The target is UPF0349 protein SLU01_16170, from Bacilli: MIVVNPIVEFCMSNLANGSQKTLEALEKDPNIDVLEYGCLSYCTKCAEGLYALVNGEVVEADTPEELTERIYQYIEENPLF

The starting antibody Fv, numbered sequentially along each chain, is: VH: QVQLQESGPGLVKPSETLSLTCTVSGFSDDMDLWHWVRQAPGKGLEWLGVIDSDDRTAYNTPFTSRLTISVDTSKNQFSLKLSSVTAADTAVYYCARDDGTALEHWGQGTLVTVSS VL: EIVLTQSPDFQSVTPKEKVTITCRASQSVIRFLHWYQQKPDQSPKLLIKHAQYLQSGIPSRFSGSGSGTDFTLTINSLEAEDAATYYCQQSYQLPFTFGQGTKLEIK

Here is the predicted structure of the unmutated complex.
Amino acid sequence: MIVVNPIVEFCMSNLANGSQKTLEALEKDPNIDVLEYGCLSYCTKCAEGLYALVNGEVVEADTPEELTERIYQYIEENPLF
Amino acid sequence: QVQLQESGPGLVKPSETLSLTCTVSGFSDDMDLWHWVRQAPGKGLEWLGVIDSDDRTAYNTPFTSRLTISVDTSKNQFSLKLSSVTAADTAVYYCARDDGTALEHWGQGTLVTVSS
Amino acid sequence: EIVLTQSPDFQSVTPKEKVTITCRASQSVIRFLHWYQQKPDQSPKLLIKHAQYLQSGIPSRFSGSGSGTDFTLTINSLEAEDAATYYCQQSYQLPFTFGQGTKLEIK
Repeated sequence: MIVVNPIVEFCMSNLANGSQKTLEALEKDPNIDVLEYGCLSYCTKCAEGLYALVNGEVVEADTPEELTERIYQYIEENPLF
Repeated sequence: QVQLQESGPGLVKPSETLSLTCTVSGFSDDMDLWHWVRQAPGKGLEWLGVIDSDDRTAYNTPFTSRLTISVDTSKNQFSLKLSSVTAADTAVYYCARDDGTALEHWGQGTLVTVSS
Repeated sequence: EIVLTQSPDFQSVTPKEKVTITCRASQSVIRFLHWYQQKPDQSPKLLIKHAQYLQSGIPSRFSGSGSGTDFTLTINSLEAEDAATYYCQQSYQLPFTFGQGTKLEIK
């Protein structure tokens, strides 16, 4: 099957709270498109922990290392095509 | 710095096979996707299909029985064959490179006319 | 198959005016929506990927927004060189599809 890059979206407030290391790890992967957005629409999760959206679905974790692992797990388990 | 150039006959007779080659110069990545897109005169863009460097393909639904896309990595070329053509297949044909996201690089296009 | 419907089909615009072009998807494409510009007798050129990411070398008067089913391309101060046909394209689902195009002309 043809494979296109999944998108992983971060809000700027959550990056400041600790997800920056996850963003930096994913930016090294040419098979992932990393997008940054202001967090007005998605900020309610920032107070609860770290998160990103993978193809529009929320993935959460307590640490950047765990968030990175859960993002890769989600991608493997939930291919677009 | 990636450059693409379409080549092939500009005139094809009805019922025959349209055959085009896209030559890629500059550096290419094993993860790149290679597309064919066409545009009938005065009309919009129509996606035909895609191939990766492992020969995996996907074709637009109307073309699944007539279209073959192939790649020759030793020549940095990929090709299109469209069988049983009619006047409706008259179009400018573009090849395009996709890095997994969008069609970033396009060839200049080549007009293929289907006429007796 | 995901149908992309652009609006308007055609617009004649005075230089320096703001232009808004819309693209509506028949189902959510999340942010897998890209914009292309095609000037007369030229190949299409990628302007924006993922709804809002402006490509290198594209003037800042171009911007994009939207997610899901409703997307917008904006040209904030139209210049004569922006006379072209604009296409949206989705990469969320195979087959990939283009909108029917929006032609902009200068008055």

Every structure and binding outcome here is a computational prediction, and none comes from an assay.

Round 1 tests heavy D52R + light Y53K. Heavy D52 rests against target I2, while light Y53 lies on target L35 and hydrogen-bonds to the backbone of target E36. The pair is likely a large setback, and the starting design remains the parent sequence. No reliable bound structure emerges, so neither new positive charge can be singled out as the cause.

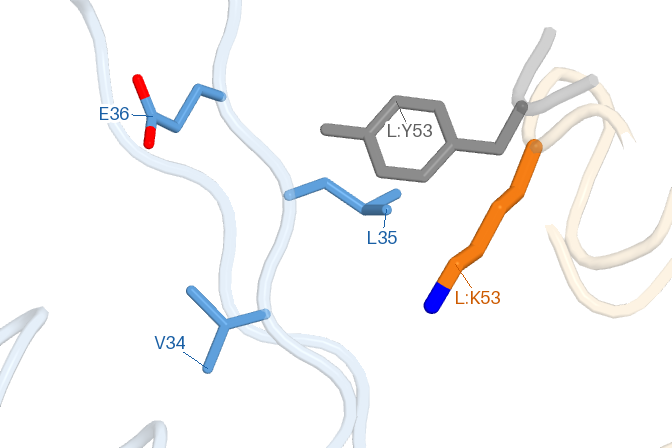
Light Y53K beside target V34, L35 and E36, with the old side chain in gray, the new one in orange and the target residues in blue. The close-ups each come from a single predicted structure, whose polar contacts are dashed; the text follows the consensus of the predictions, so the two can differ.

Round 2 tests heavy M31K + light Y53L, replacing the methionine that touches target N31 and the same tyrosine at target L35 and E36. Predicted binding improves, and both substitutions enter the parent sequence. Heavy K31 now meets target P30, and light L53 stays on target L35 without the backbone hydrogen bond. Leucine plausibly suits that nonpolar neighbor, but the gain could come from either substitution.

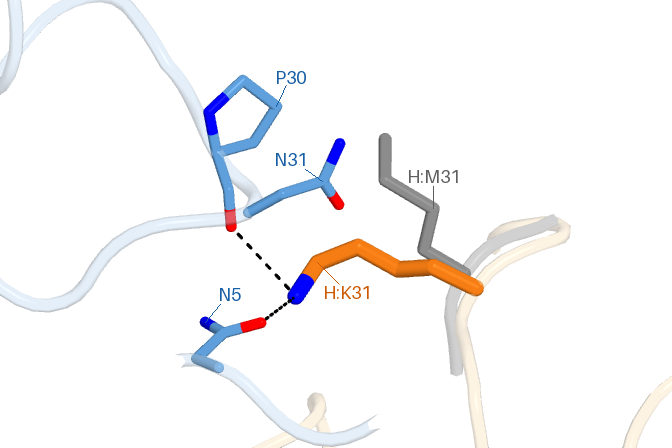
Heavy M31K with target N5, P30 and N31.

In round 3, heavy L33V shortens a side chain that sits against target I2. The modelled interface is likely far worse than that of the parent sequence, so leucine stays. Valine only grazes target I2 and V3, although light F32 gains contact with target V4. The extra reach of leucine seems necessary for close hydrophobic packing here.

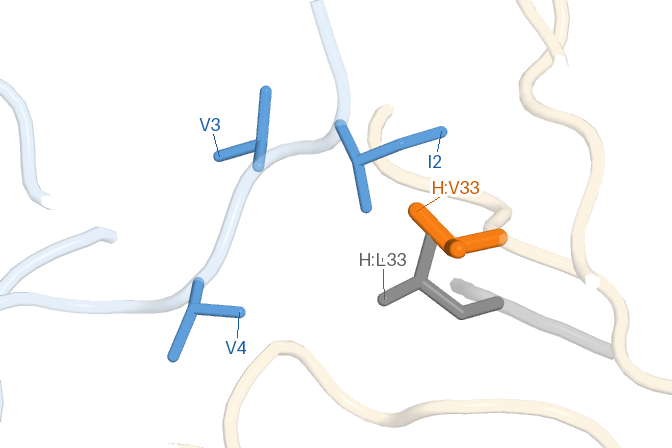
Heavy L33V with target I2, V3 and V4.

Round 4 makes light H50G, removing a ring that contacts target I7, D33 and L35 and hydrogen-bonds to that aspartate. This is likely a major setback and is dropped. The variant cannot be placed on the target with confidence. With no side chain, glycine presumably gives up the packing and the polar bond together.

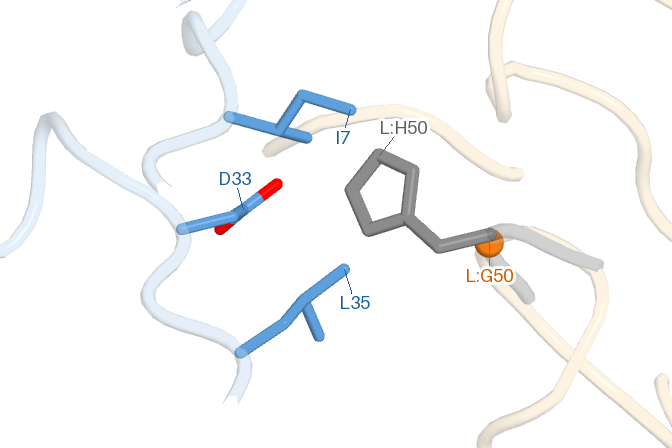
Light H50G laid onto the earlier design's pose, with target I7, D33 and L35.

Round 5 combines heavy T101V + light L94Q. The threonine hydrogen-bonds to target D33, and the leucine lies against target F81. Computed binding worsens sharply, and the parent sequence stands. The bound arrangement is uncertain. Valine lacks the bonding hydroxyl and glutamine brings a polar amide to a hydrophobic contact, so either or both could be responsible.

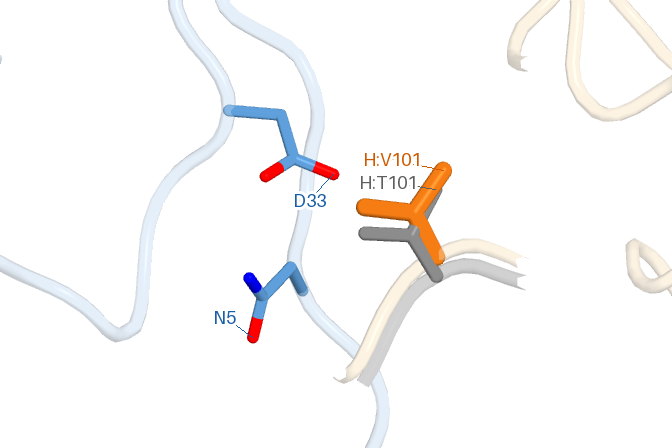
Heavy T101V laid onto the earlier design's pose, with target N5 and D33.

In round 6, light F32E replaces the aromatic ring that sits among target I7, N55 and L80. The predicted interface is much poorer than that of the parent sequence, and phenylalanine is kept. There is no dependable pose to inspect, but burying a carboxylate in this largely nonpolar patch is probably costly.

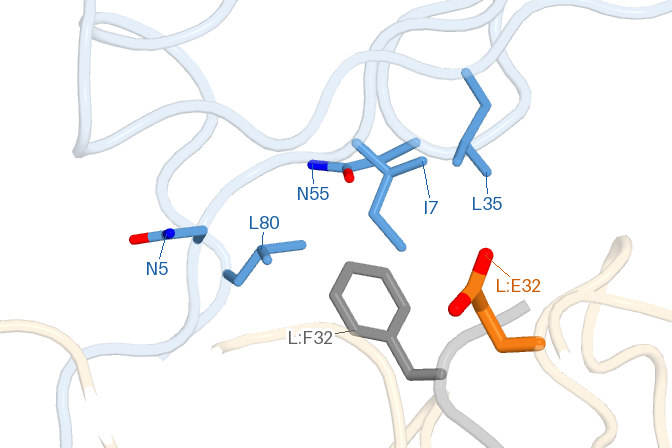
Light F32E with target N5, I7, L35, N55 and L80.

Round 7 tests light Q52W, where the parent's glutamine both touches target Y37 and hydrogen-bonds to it. The substitution is likely a large setback and is not retained. Tryptophan still lies against target Y37 but makes no hydrogen bond, while light I30 picks up target G56. The lost bond, the added bulk or both may account for the decline.

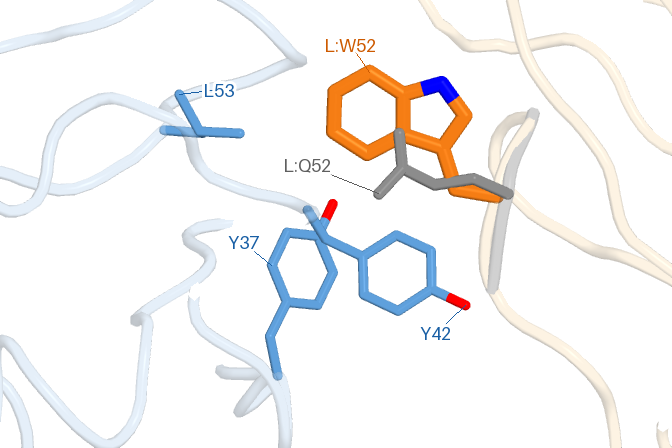
Light Q52W with target Y37, Y42 and L53, the old binder laid onto the new pose.

Round 8 makes heavy R56N at an arginine that leans on target M1. Binding is predicted to improve, and heavy N56 joins the parent sequence. Asparagine keeps that contact and adds a hydrogen bond to the backbone of target M1, and light I30 gains contact with target G56. A shorter side chain without a positive charge may sit more comfortably beside the target's amino terminus.

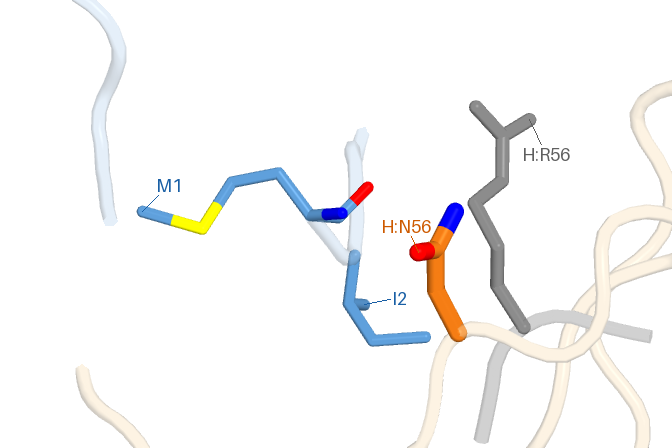
Heavy R56N with target M1 and I2.

In round 9, heavy D99R reverses the charge of a residue that only brushes target N5. The modelled interface is likely better than that of the parent sequence, and the substitution is carried forward. Arginine is just as marginal a neighbor of target N5. Elsewhere, heavy K31 gains a hydrogen bond to the backbone of target P30, and light I30 loses target G56. Direct contacts at heavy position 99 do not explain the gain, though a longer-range attraction to this acidic target might.

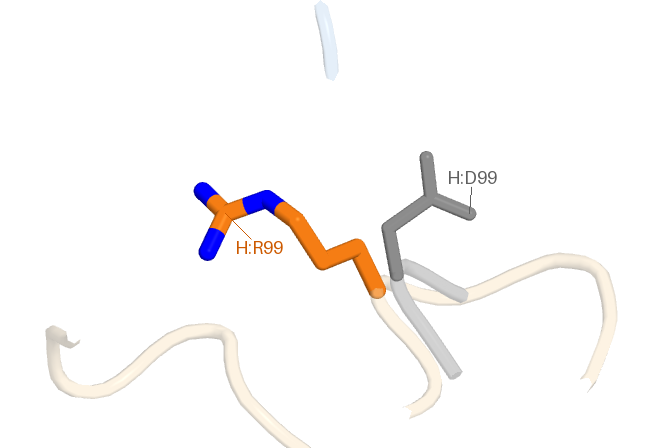
Heavy D99R, with no target residue close enough to be drawn.

Round 10 tests heavy G100Q at a glycine whose backbone hydrogen-bonds to the backbone of target N5. It is likely a severe setback, and glycine stays. Glutamine reaches target I7 and D33 and bonds to the latter, but the backbone pairing disappears. Heavy K31 also loses its hydrogen bonds to target N5 and P30, as does heavy T101 with target D33. New packing of heavy K31, N56 and T101 against target N5, I2 and F81, respectively, does not compensate. A side chain here appears to shift the loop and disrupt the surrounding polar network.

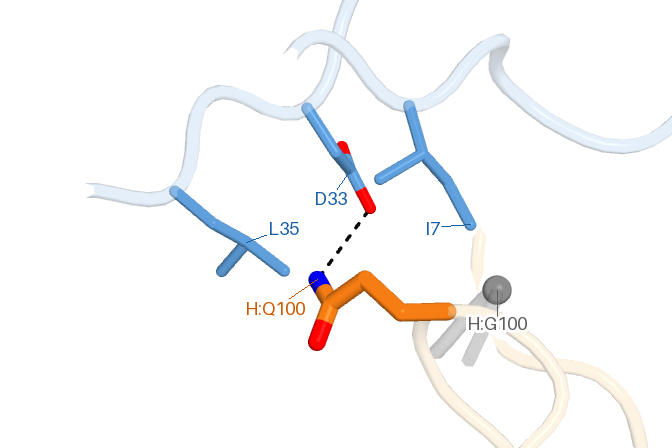
Heavy G100Q with target I7, D33 and L35, the old binder laid onto the new pose.

Round 11 makes heavy N56D, changing the asparagine that touches target M1 and bonds to its backbone. Predicted binding holds about level, and the parent sequence keeps asparagine. Aspartate preserves the packing without the hydrogen bond, which suggests that the gain in round 8 owes more to removing arginine than to forming that bond.

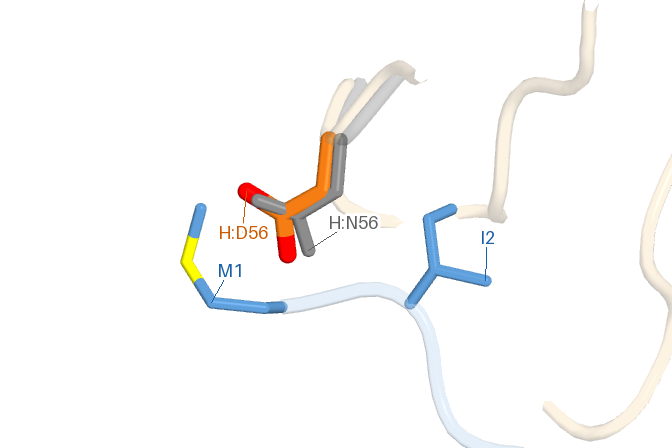
Heavy N56D with target M1 and I2.

In round 12, light I30Y enlarges a residue that rests on target N55. The computed interface is likely far worse than that of the parent sequence, so isoleucine remains. Tyrosine instead contacts target G56 and E57, hydrogen-bonding to the glutamate. Light R31 gains packing and a backbone hydrogen bond at target L40, and heavy N56 meets target I2. However, heavy K31, G100 and T101 lose their hydrogen bonds to target P30, N5 and D33, respectively. The larger ring may tilt the binder, buying light-chain contacts at the heavy chain's expense.

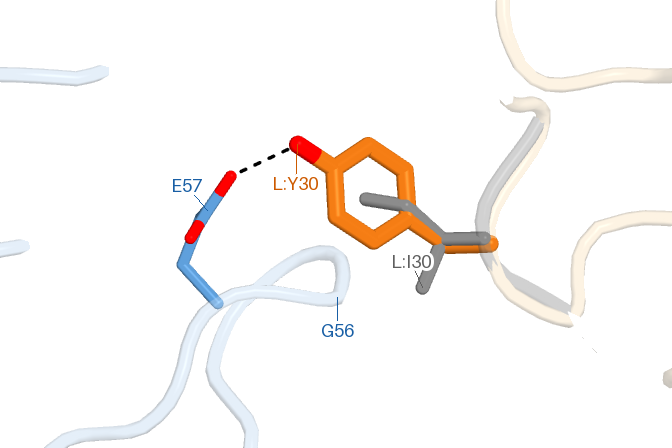
Light I30Y with target G56 and E57, the old binder laid onto the new pose.

Round 13 pairs heavy K31S + light Q52E. The lysine hydrogen-bonds to target N5, N31 and the backbone of P30, and the glutamine touches and bonds to target Y37. The pair is likely a wash, leaving the parent sequence unchanged. Serine scarcely reaches target N31, while glutamate keeps the hydrogen bond to target Y37. The lysine's bonds may be worth little, or the two substitutions may offset each other.

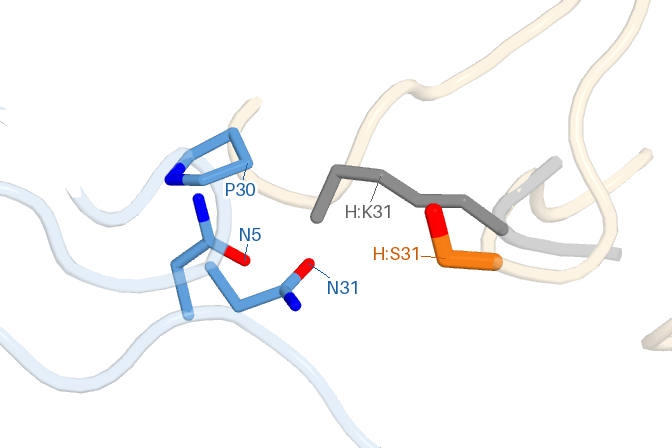
Heavy K31S with target N5, P30 and N31.

Round 14 tests heavy T57F at a threonine in only glancing contact with target I2. Binding is expected to stay about the same, and the substitution is not adopted. Phenylalanine engages target I2 no more closely, so the position probably lies too far toward the rim for added bulk to matter.

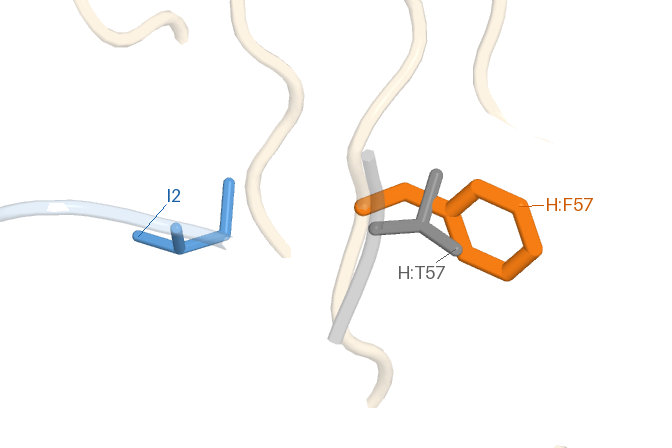
Heavy T57F with target I2.

In round 15, light F32V puts a small branched side chain in place of the ring that contacts target I7, N55 and L80. The predicted interface falls far below that of the parent sequence, and phenylalanine stays. No trustworthy pose is obtained. Together with light F32E, this suggests that the site needs the ring's size or shape as well as its hydrophobicity.

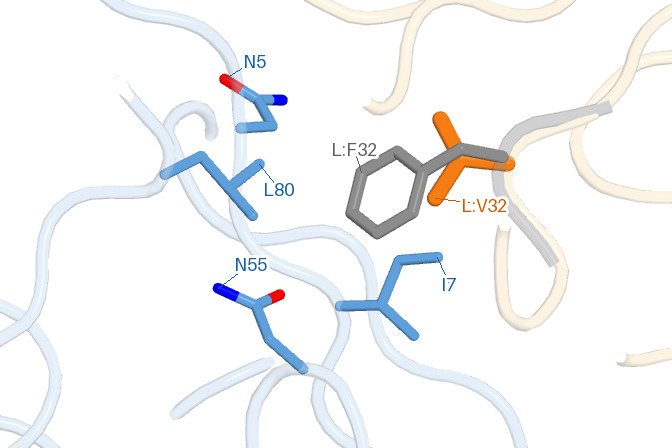
Light F32V laid onto the earlier design's pose, with target N5, I7, N55 and L80.

Round 16 combines heavy R99Y + light Q93W, at residues that merely skim target N5 and F81, respectively. Modelled binding worsens, and neither is kept. Both aromatic replacements remain peripheral, and heavy K31 loses its hydrogen bond to the backbone of target P30. This fits an indirect benefit from heavy R99, although light Q93W may share the blame.

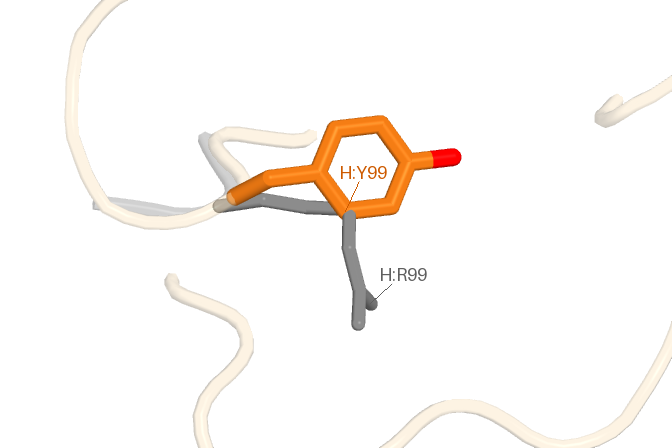
Heavy R99Y, with no target residue near enough to be drawn.

The best design overall carries heavy M31K + R56N + D99R and light Y53L. It is predicted to bind far better than the start, with a confidently modelled interface, and its sequence is: VH: QVQLQESGPGLVKPSETLSLTCTVSGFSDDKDLWHWVRQAPGKGLEWLGVIDSDDNTAYNTPFTSRLTISVDTSKNQFSLKLSSVTAADTAVYYCARDRGTALEHWGQGTLVTVSS VL: EIVLTQSPDFQSVTPKEKVTITCRASQSVIRFLHWYQQKPDQSPKLLIKHAQLLQSGIPSRFSGSGSGTDFTLTINSLEAEDAATYYCQQSYQLPFTFGQGTKLEIK

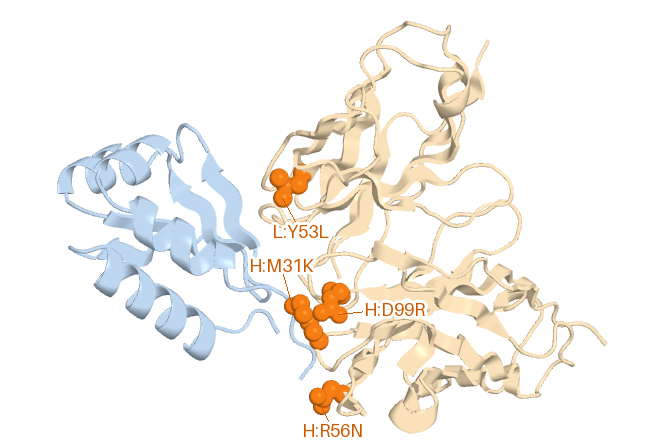
The whole final complex, with the target in pale blue, the binder in pale orange and the side chains that differ from the start as orange spheres.

The predictions favor a binder that covers this target's hydrophobic patches while preserving the nearby hydrogen bonds. On the light chain, that means a large aromatic at F32 against target I7, N55 and L80, and a ring at H50 that can both pack and bond to target D33. Light position 30 favors isoleucine over a bulky ring, position 52 a polar partner for target Y37, and position 53 accepts leucine against target L35. On the heavy chain, L33 needs enough length to reach target I2, and G100 is best left as glycine, paired with the backbone of target N5. Heavy position 56 favors a short polar residue over arginine, whereas position 99 favors arginine over aspartate despite little direct contact.

The evidence is less direct for heavy K31, D52 and T101 and light L94, which change only in paired substitutions. The salt bridge from light R31 to target E9 is untested, as is the packing of heavy V50 on target I2 and of light Y92 and F96 on target L80 and F81. The predictions argue against shrinking heavy L33, light F32 or light H50, placing an acid at light position 32, or adding bulk at heavy G100, light I30 or light Q52, where new contacts come at the cost of existing hydrogen bonds.